# Substitutions in a minibinder against a hemerythrin family protein

The target was a hemerythrin family protein from Geotalea, possibly a single domain of it. Its site was a helical surface of acidic, aromatic, small polar and aliphatic side chains.

Target sequence: MQLVKWDNTLTLGVEPFDDHHKHLVCLLNETYDLFIAGEKPSSLEEVIDELIDYATYHFSSEELWMVKLNYPKQEEHKKQHEEFSSRVVNFQRDLIQKGSTSTLEVLSFLQRWLVEHIKHSDGEYSRFIHNG

Starting binder, 88 residues: MEEELREYLELFRKARRTFKDAGDKKGVELADDIIDEAYELLREVRESGSKKDLEYAPVFLKFAYEEIKRALRRLRRRIRRERRRRRQ

This is the structural model for those sequences.
């Protein structure tokens, strides 16, 4: 079962970031499958931690790429990544204290944020690189 | 920035030792690549301190730290799996 189905609207044509985005979607769908299967909170916490770790790695990779290219909106883009990071610290704490009650809220946030970020903000740098 | 690069180099060298002691060849290779670039960047910052180098260095260190952290996390999961198999 897929919380997010990969399709061409998520494809930017920029490697390695298309691969990173596919992996993030894979981790998100895995977490959802474990949640629906009734897996215990510690198993869900582990996969969510992996998702957040991979997202943070992916963001750092984008930021390095943007500084190398002198991308004009790099500071604006980094600020979005920082906002994500601030939000997920709170989510990790909540999962420890509230368990499965907060898991769906975390998954819903991650799904919406990642999909919108990929489509809009990452789409902007894709258009920049293809037009420049 | 020079002091920050030196602090991260210490971190990366400790990570390299952890990978080596655990027989994680890919981790050693990753750490070596990062350490080499960090030393090259340290030299460039000391020699010129150009605006480009000073903008690039913190972003590189963040990326390198995230790469090392992920590799160490992967190693720790492998060690835990090995411990569970030995108890069974």
């Amino acid at each position: 079962m897929q919380l997010v189905k990969w399709d061409n609207t998520l494809t930017l044509g920029v490697e390695p970031f298309d691969d990173h985005h596919k992996h993030l979607v894979c981790l998100l769908n895995e977490t959802y499958d474990l949640f629906i299967a009734g897996e215990k909170p510690s198993s869900l916490e582990e996969v969510i931690d992996e998702l957040i770790d991979y997202a943070t790695y992916h963001f750092s990779s984008e930021e390095l790429w943007m500084v190398k290219l002198n991308y004009p909106k790099q500071e604006e883009h980094k600020k979005q990544h920082e906002e994500f990071s601030s939000r997920v610290v709170n989510f990790q704490r909540d999962l420890i204290q509230k368990g499965s009650t907060s898991t769906l809220e975390v998954l819903s946030f991650l799904q919406r944020w990642l999909v919108e970020h990929i489509k809009h903000s990452d789409g902007e740098y894709s258009r920049f690189i293809h037009n420049g | 920035m020079e002091e920050e690069l030196r602090e991260y180099l210490e971190l990366f060298r400790k990570a390299r030792r952890t990978f080596k002691d655990a027989g994680d060849k890919k981790g050693v290779e990753l750490a070596d690549d990062i350490i080499d670039e960090a030393y090259e960047l340290l030299r460039e910052v000391r020699e010129s301190g150009s605006k480009k180098d000073l903008e690039y260095a913190p972003v590189f260190l963040k990326f390198a730290y995230e790469e090392i952290k992920r590799a160490l996390r992967r190693l720790r999961r492998r060690i835990r799996r090995e411990r569970r198999r030995r108890r069974q």

All structures and binding changes were computed, and none was confirmed by measurement. Each variant was made from the running best, and its substitutions were kept only if predicted binding improved. Substituted positions lay in the binder's third helix unless noted.

## K to Y at position 52, F to Y at position 60

Judged against the starting design, this variant's predicted hold was looser. Binder K52, in a loop, had grazed target N70, and binder F60 had grazed target L64. The variant could not be placed reliably, leaving the loss unexplained.

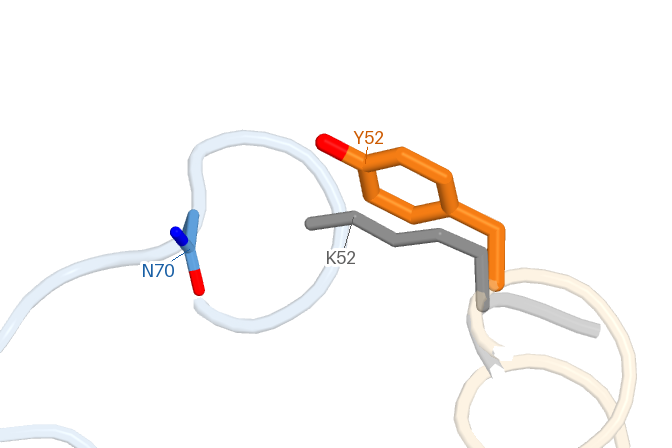
Position 52, K (gray) to Y (orange), overlaid on the earlier pose beside target N70 (blue). Only one of the repeated predictions is pictured each time, with dashes for its possible hydrogen bonds; the text follows the consensus of the predictions, so the two can differ.

## F to Y at position 63, R to Y at position 70

Consider these tyrosines, which greatly improved predicted binding and were carried forward. Binder Y63 still lay against target Y57, S60, S61 and L64. Binder R70 had met target Y54 and Y57; its replacement covered target E50, D53 and Y54, hydrogen-bonding to E50. Binder E66 also gained a hydrogen bond to target T56, and binder K69 a salt bridge to target D53. Either tyrosine may have helped by combining a broad ring with a polar tip.

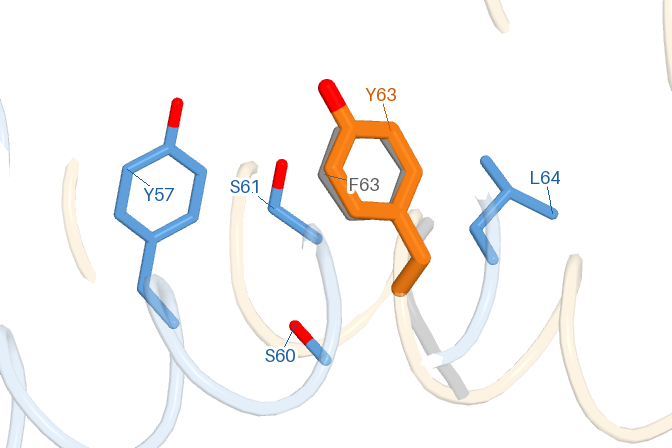
F to Y at position 63, with target Y57, S60, S61 and L64.

## Y to R at position 63, E to K at position 66

This pair seemed to hurt modelled binding severely, leaving no dependable pose. Positive charges replaced the ring beside target L64 and the carboxylate bonded to target T56, plausibly disrupting both contacts.

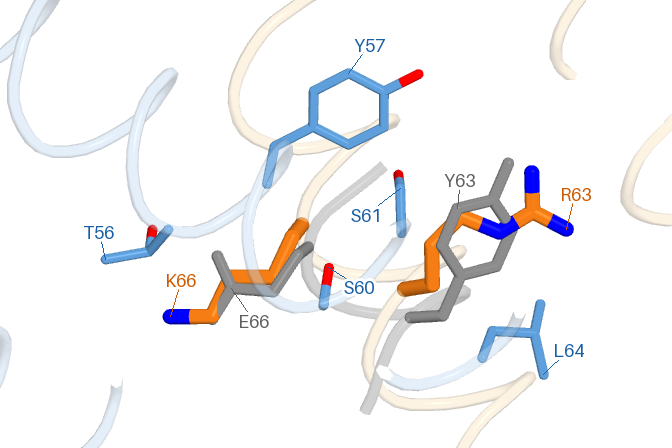
Binder R63 and K66 substitutions, with target T56, Y57 and L64.

## K to Y at position 62, Y to T at position 70

Against the running best, the predicted hold was far looser, and placement was uncertain. Tyrosine could not reproduce binder K62's salt bridge to target E63, and threonine was probably too short to span target E50, D53 and Y54.

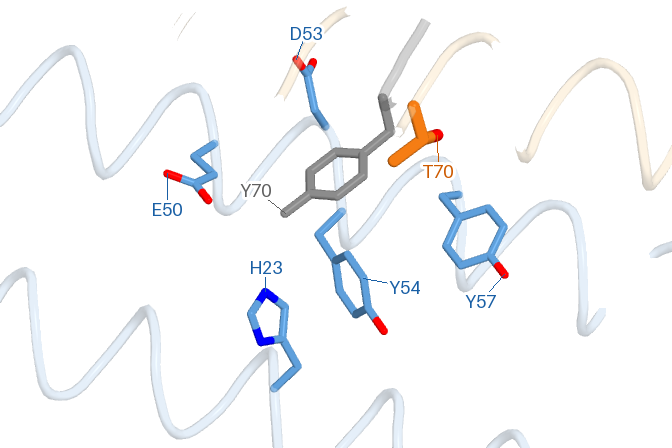
Y to T at position 70, with target E50, D53 and Y54.

## Y to H at position 63, Y to F at position 70

These ring exchanges greatly worsened predicted binding. Binder H63 kept the same neighbors with a smaller ring, while F70, lacking a hydroxyl, lost target E50. Binder E66's hydrogen bond and R73's packing against target D49 and E50 also disappeared. Aromatic character alone was apparently insufficient.

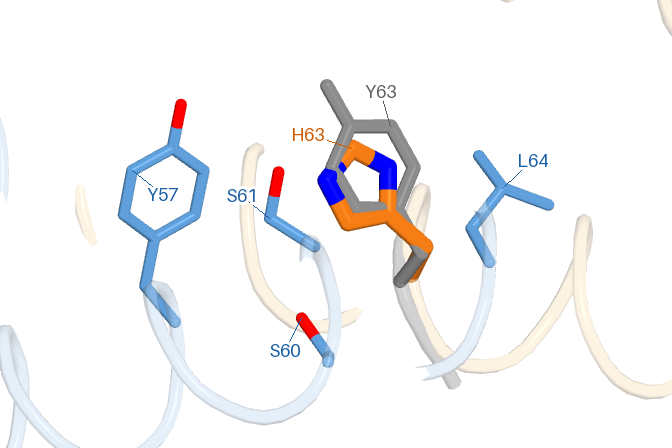
Y to H at position 63, with target Y57, S60, S61 and L64.

## Y to T at position 63, Y to N at position 70

This combination seemed very damaging to computed binding. No trustworthy complex emerged, but small polar side chains presumably could not cover target L64 and Y54 as the rings had.

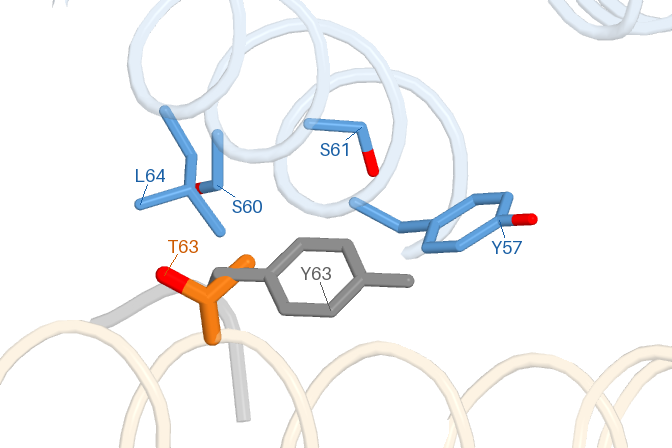
Y to T at position 63, with target Y57, S60, S61 and L64.

## V to I at position 59, K to E at position 62

The variant's predicted hold was far looser than the running best's, with no reliable pose. Isoleucine added bulk where valine had met target E63, L64 and V67, while glutamate may have turned the attraction to target E63 into repulsion.

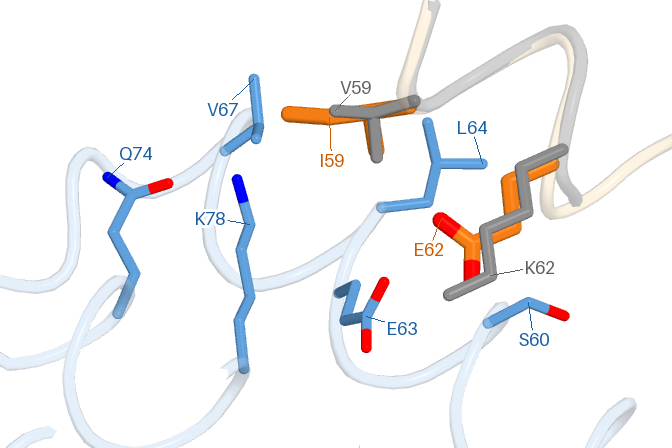
Binder I59 and E62 substitutions overlaid on the earlier pose, with target E63, L64 and V67.

## E to Q at position 55, V to A at position 59

Consider this pair, which improved predicted binding and entered the running best. Binder Q55 brushed target V67, where E55 had made no lasting contact. Binder A59 retained only target L64, and binder R77 gained a salt bridge to target E30. Less bulk or less negative charge may have let the helix settle better.

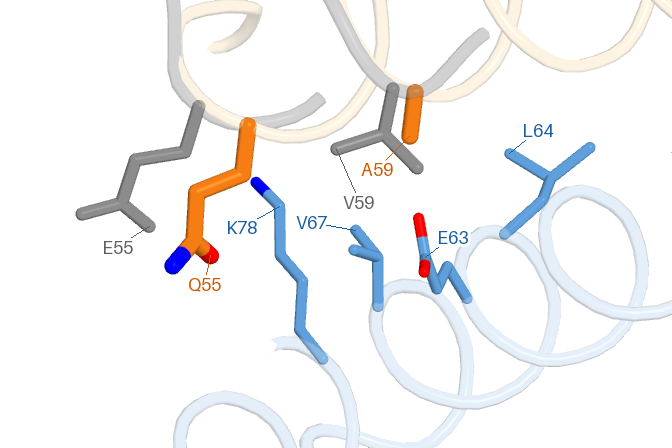
Binder Q55 and A59 substitutions, with target E63, L64 and V67.

## K to A at position 62, R to K at position 80

These substitutions seemed to hurt predicted binding badly. Binder position 62 lost its salt bridge to target E63, and position 80 its bridge to target E46. Binder E66 and K69 also lost polar contacts. New bridges from binder R77 and R84 apparently did not compensate.

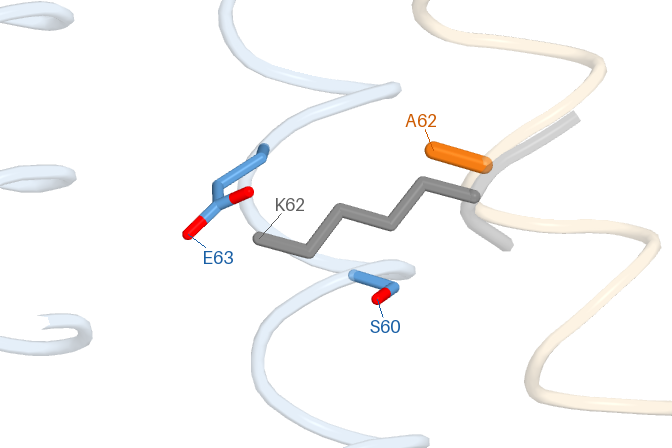
K to A at position 62, with target S60 and E63.

## Y to F at position 63, Y to W at position 70

Judged against the running best, the modelled hold was looser. Both rings kept their packing partners, but both hydroxyls were gone, and binder W70 lacked the hydrogen bonds Y70 had made to target H23 and E50.

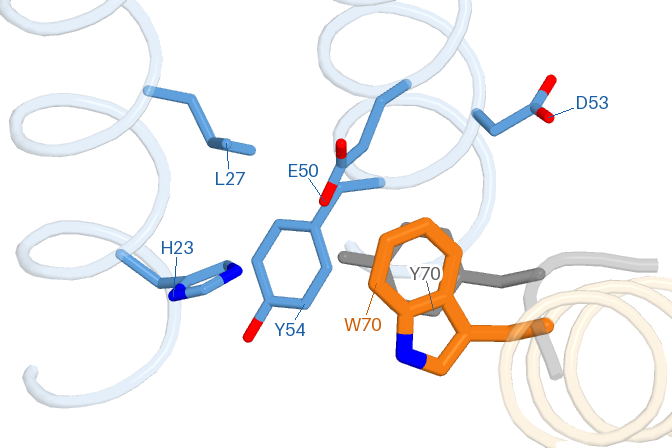
Y to W at position 70, with target H23, E50, D53 and Y54.

## E to N at position 66, Y to W at position 70

This pairing tended to leave predicted binding alone. Binder N66 hydrogen-bonded to target S60 instead of T56, and binder W70 again lacked tyrosine's hydrogen bonds. This suggested that binder F63 had caused the preceding loss, although N66 might have compensated here.

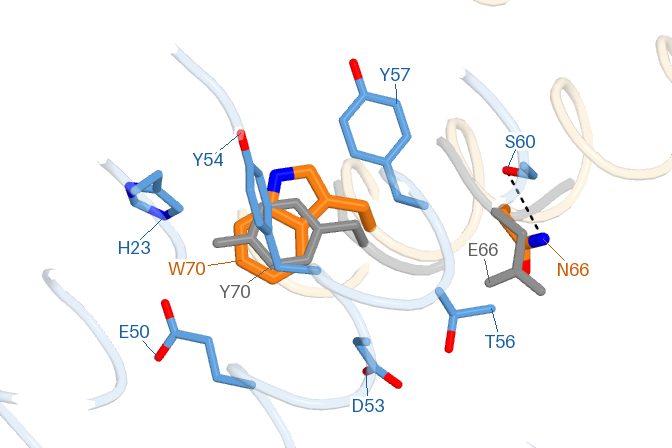
Binder N66 and W70 substitutions, with target E50, Y54, T56 and S60.

## E to Y at position 67, R to K at position 80

These substitutions seemed to help predicted binding, and both were kept. Binder Y67 met target Y57, as glutamate had, perhaps offering a better surface for its ring. Binder K80 preserved the bridge to target E46. Binder R77 replaced K69 in bridging to target D53, while binder Y70 lost its hydrogen bonds, which therefore appeared dispensable.

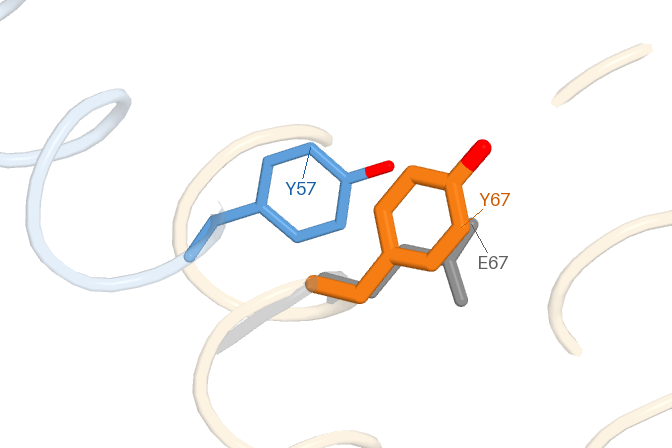
E to Y at position 67, with target Y57.

## K to R at position 52, F to Y at position 60

The predicted hold was neither firmer nor looser than the running best's. Binder loop position 52 remained free of the target. Binder Y60 met target L64 more fully and binder R74 bridged to target E50, without evident benefit.

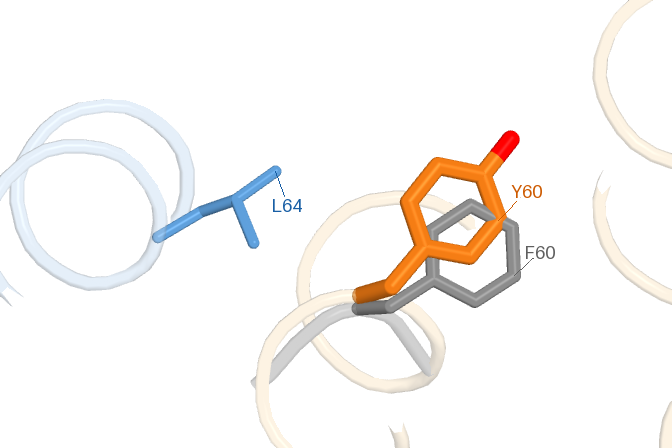
F to Y at position 60, with target L64.

## Y to G at position 63, R to K at position 74

Consider this variant, which sharply worsened predicted binding and had no credible placement. Binder R74 had only skimmed target E50, so glycine was the likelier cause: it removed the ring against target S60, S61 and L64, and it generally destabilizes helices.

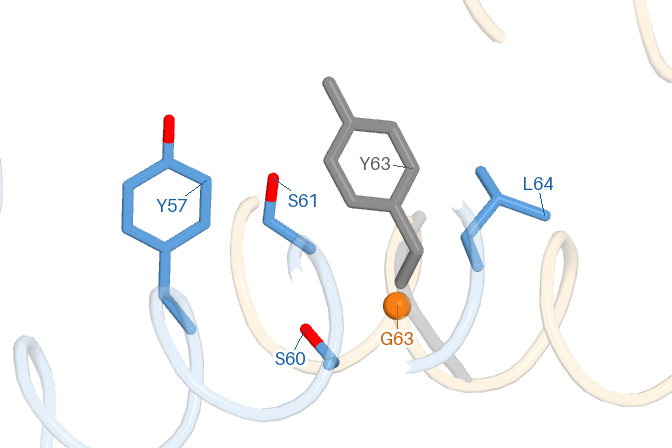
Y to G at position 63, overlaid on the earlier pose with target S60, S61 and L64.

## F to Y at position 60, K to R at position 80

This pair seemed not to matter for computed binding. Binder Y60 again rested against target L64. Position 80 lost its bridge to target E46, but binder R81 formed one, possibly compensating.

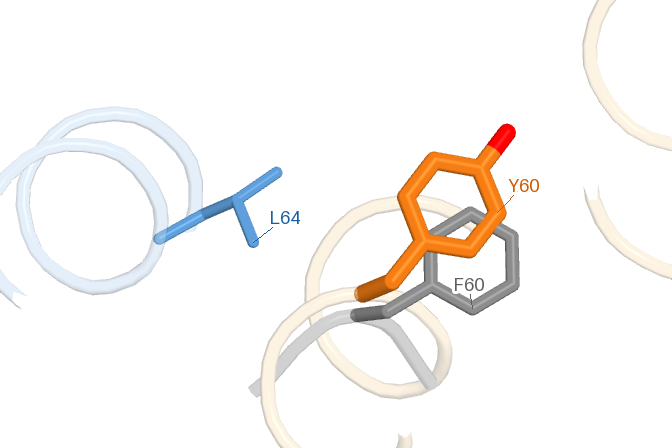
F to Y at position 60, with target L64.

## A to R at position 59, E to R at position 66

Against the running best, the predicted hold was looser. Binder R59 reached beyond target L64 to bridge with target E75, but approached the positive target K78. Binder R66 hydrogen-bonded to target S60 and the T56 backbone, while binder R77 lost its bridge to target D53. Repulsion or crowding may have outweighed the added contacts.

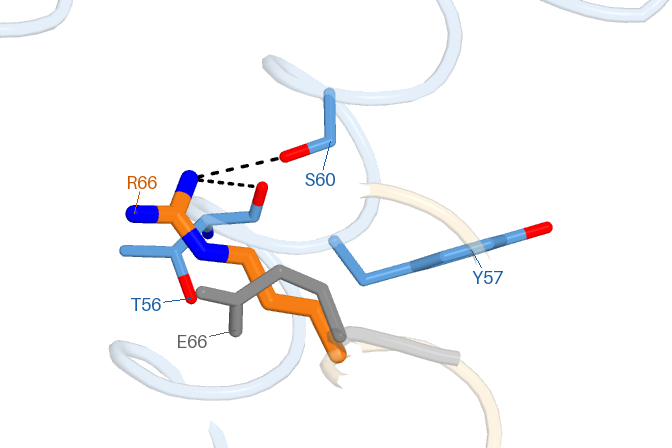
E to R at position 66, with target T56, Y57 and S60.

## E to L at position 66, R to Y at position 77

These substitutions left predicted binding about the same. Binder L66 lay against target T56 and Y57 without glutamate's hydrogen bond, and position 77 lost target D49, E50 and D53. Binder K69's renewed bridge to target D53 may have offset this.

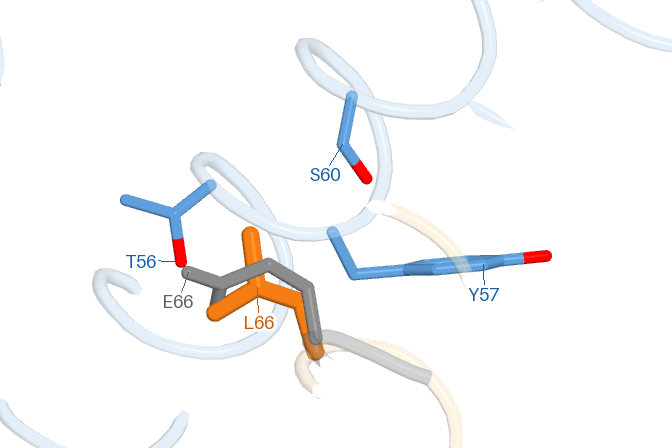
E to L at position 66, with target T56, Y57 and S60.

## What the target wants from a binder

The overall best design carried Q55, A59, Y63, Y67, Y70 and K80. It was predicted to bind far better than the start, with a confidently modelled interface.

Final sequence: MEEELREYLELFRKARRTFKDAGDKKGVELADDIIDEAYELLREVRESGSKKDLQYAPAFLKYAYEYIKYALRRLRRRIKRERRRRRQ

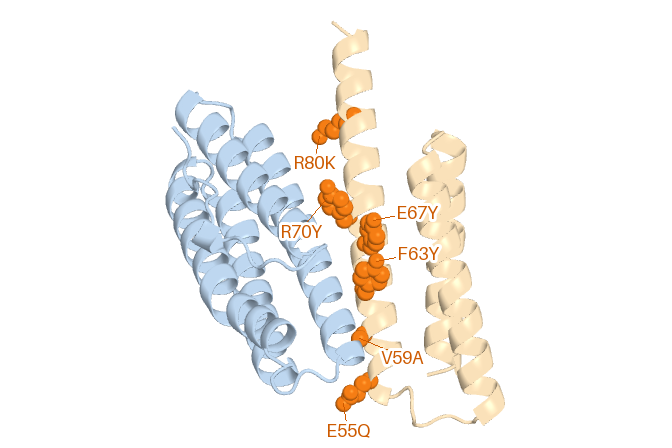
The final complex, with the target pale blue, the binder pale orange and substituted side chains as orange spheres.

The predictions favored three binder tyrosines along one helix face: Y63 against target S60, S61 and L64, Y67 against target Y57, and Y70 against target D53 and Y54. Positive side chains flanked them, with binder K62 pairing with target E63, and binder R73, R77 and K80 facing target E46, D49 and D53. Near target L64 and V67, the favored binder combined aromatic Y56, small A59 and neutral Q55. Binder position 66 accepted glutamate, asparagine or leucine.

The predictions disfavored variants that replaced binder Y63 or K62, put a small residue at 70, enlarged 59 or made 66 positive. Because substitutions came in pairs, these single-position preferences remained inferences.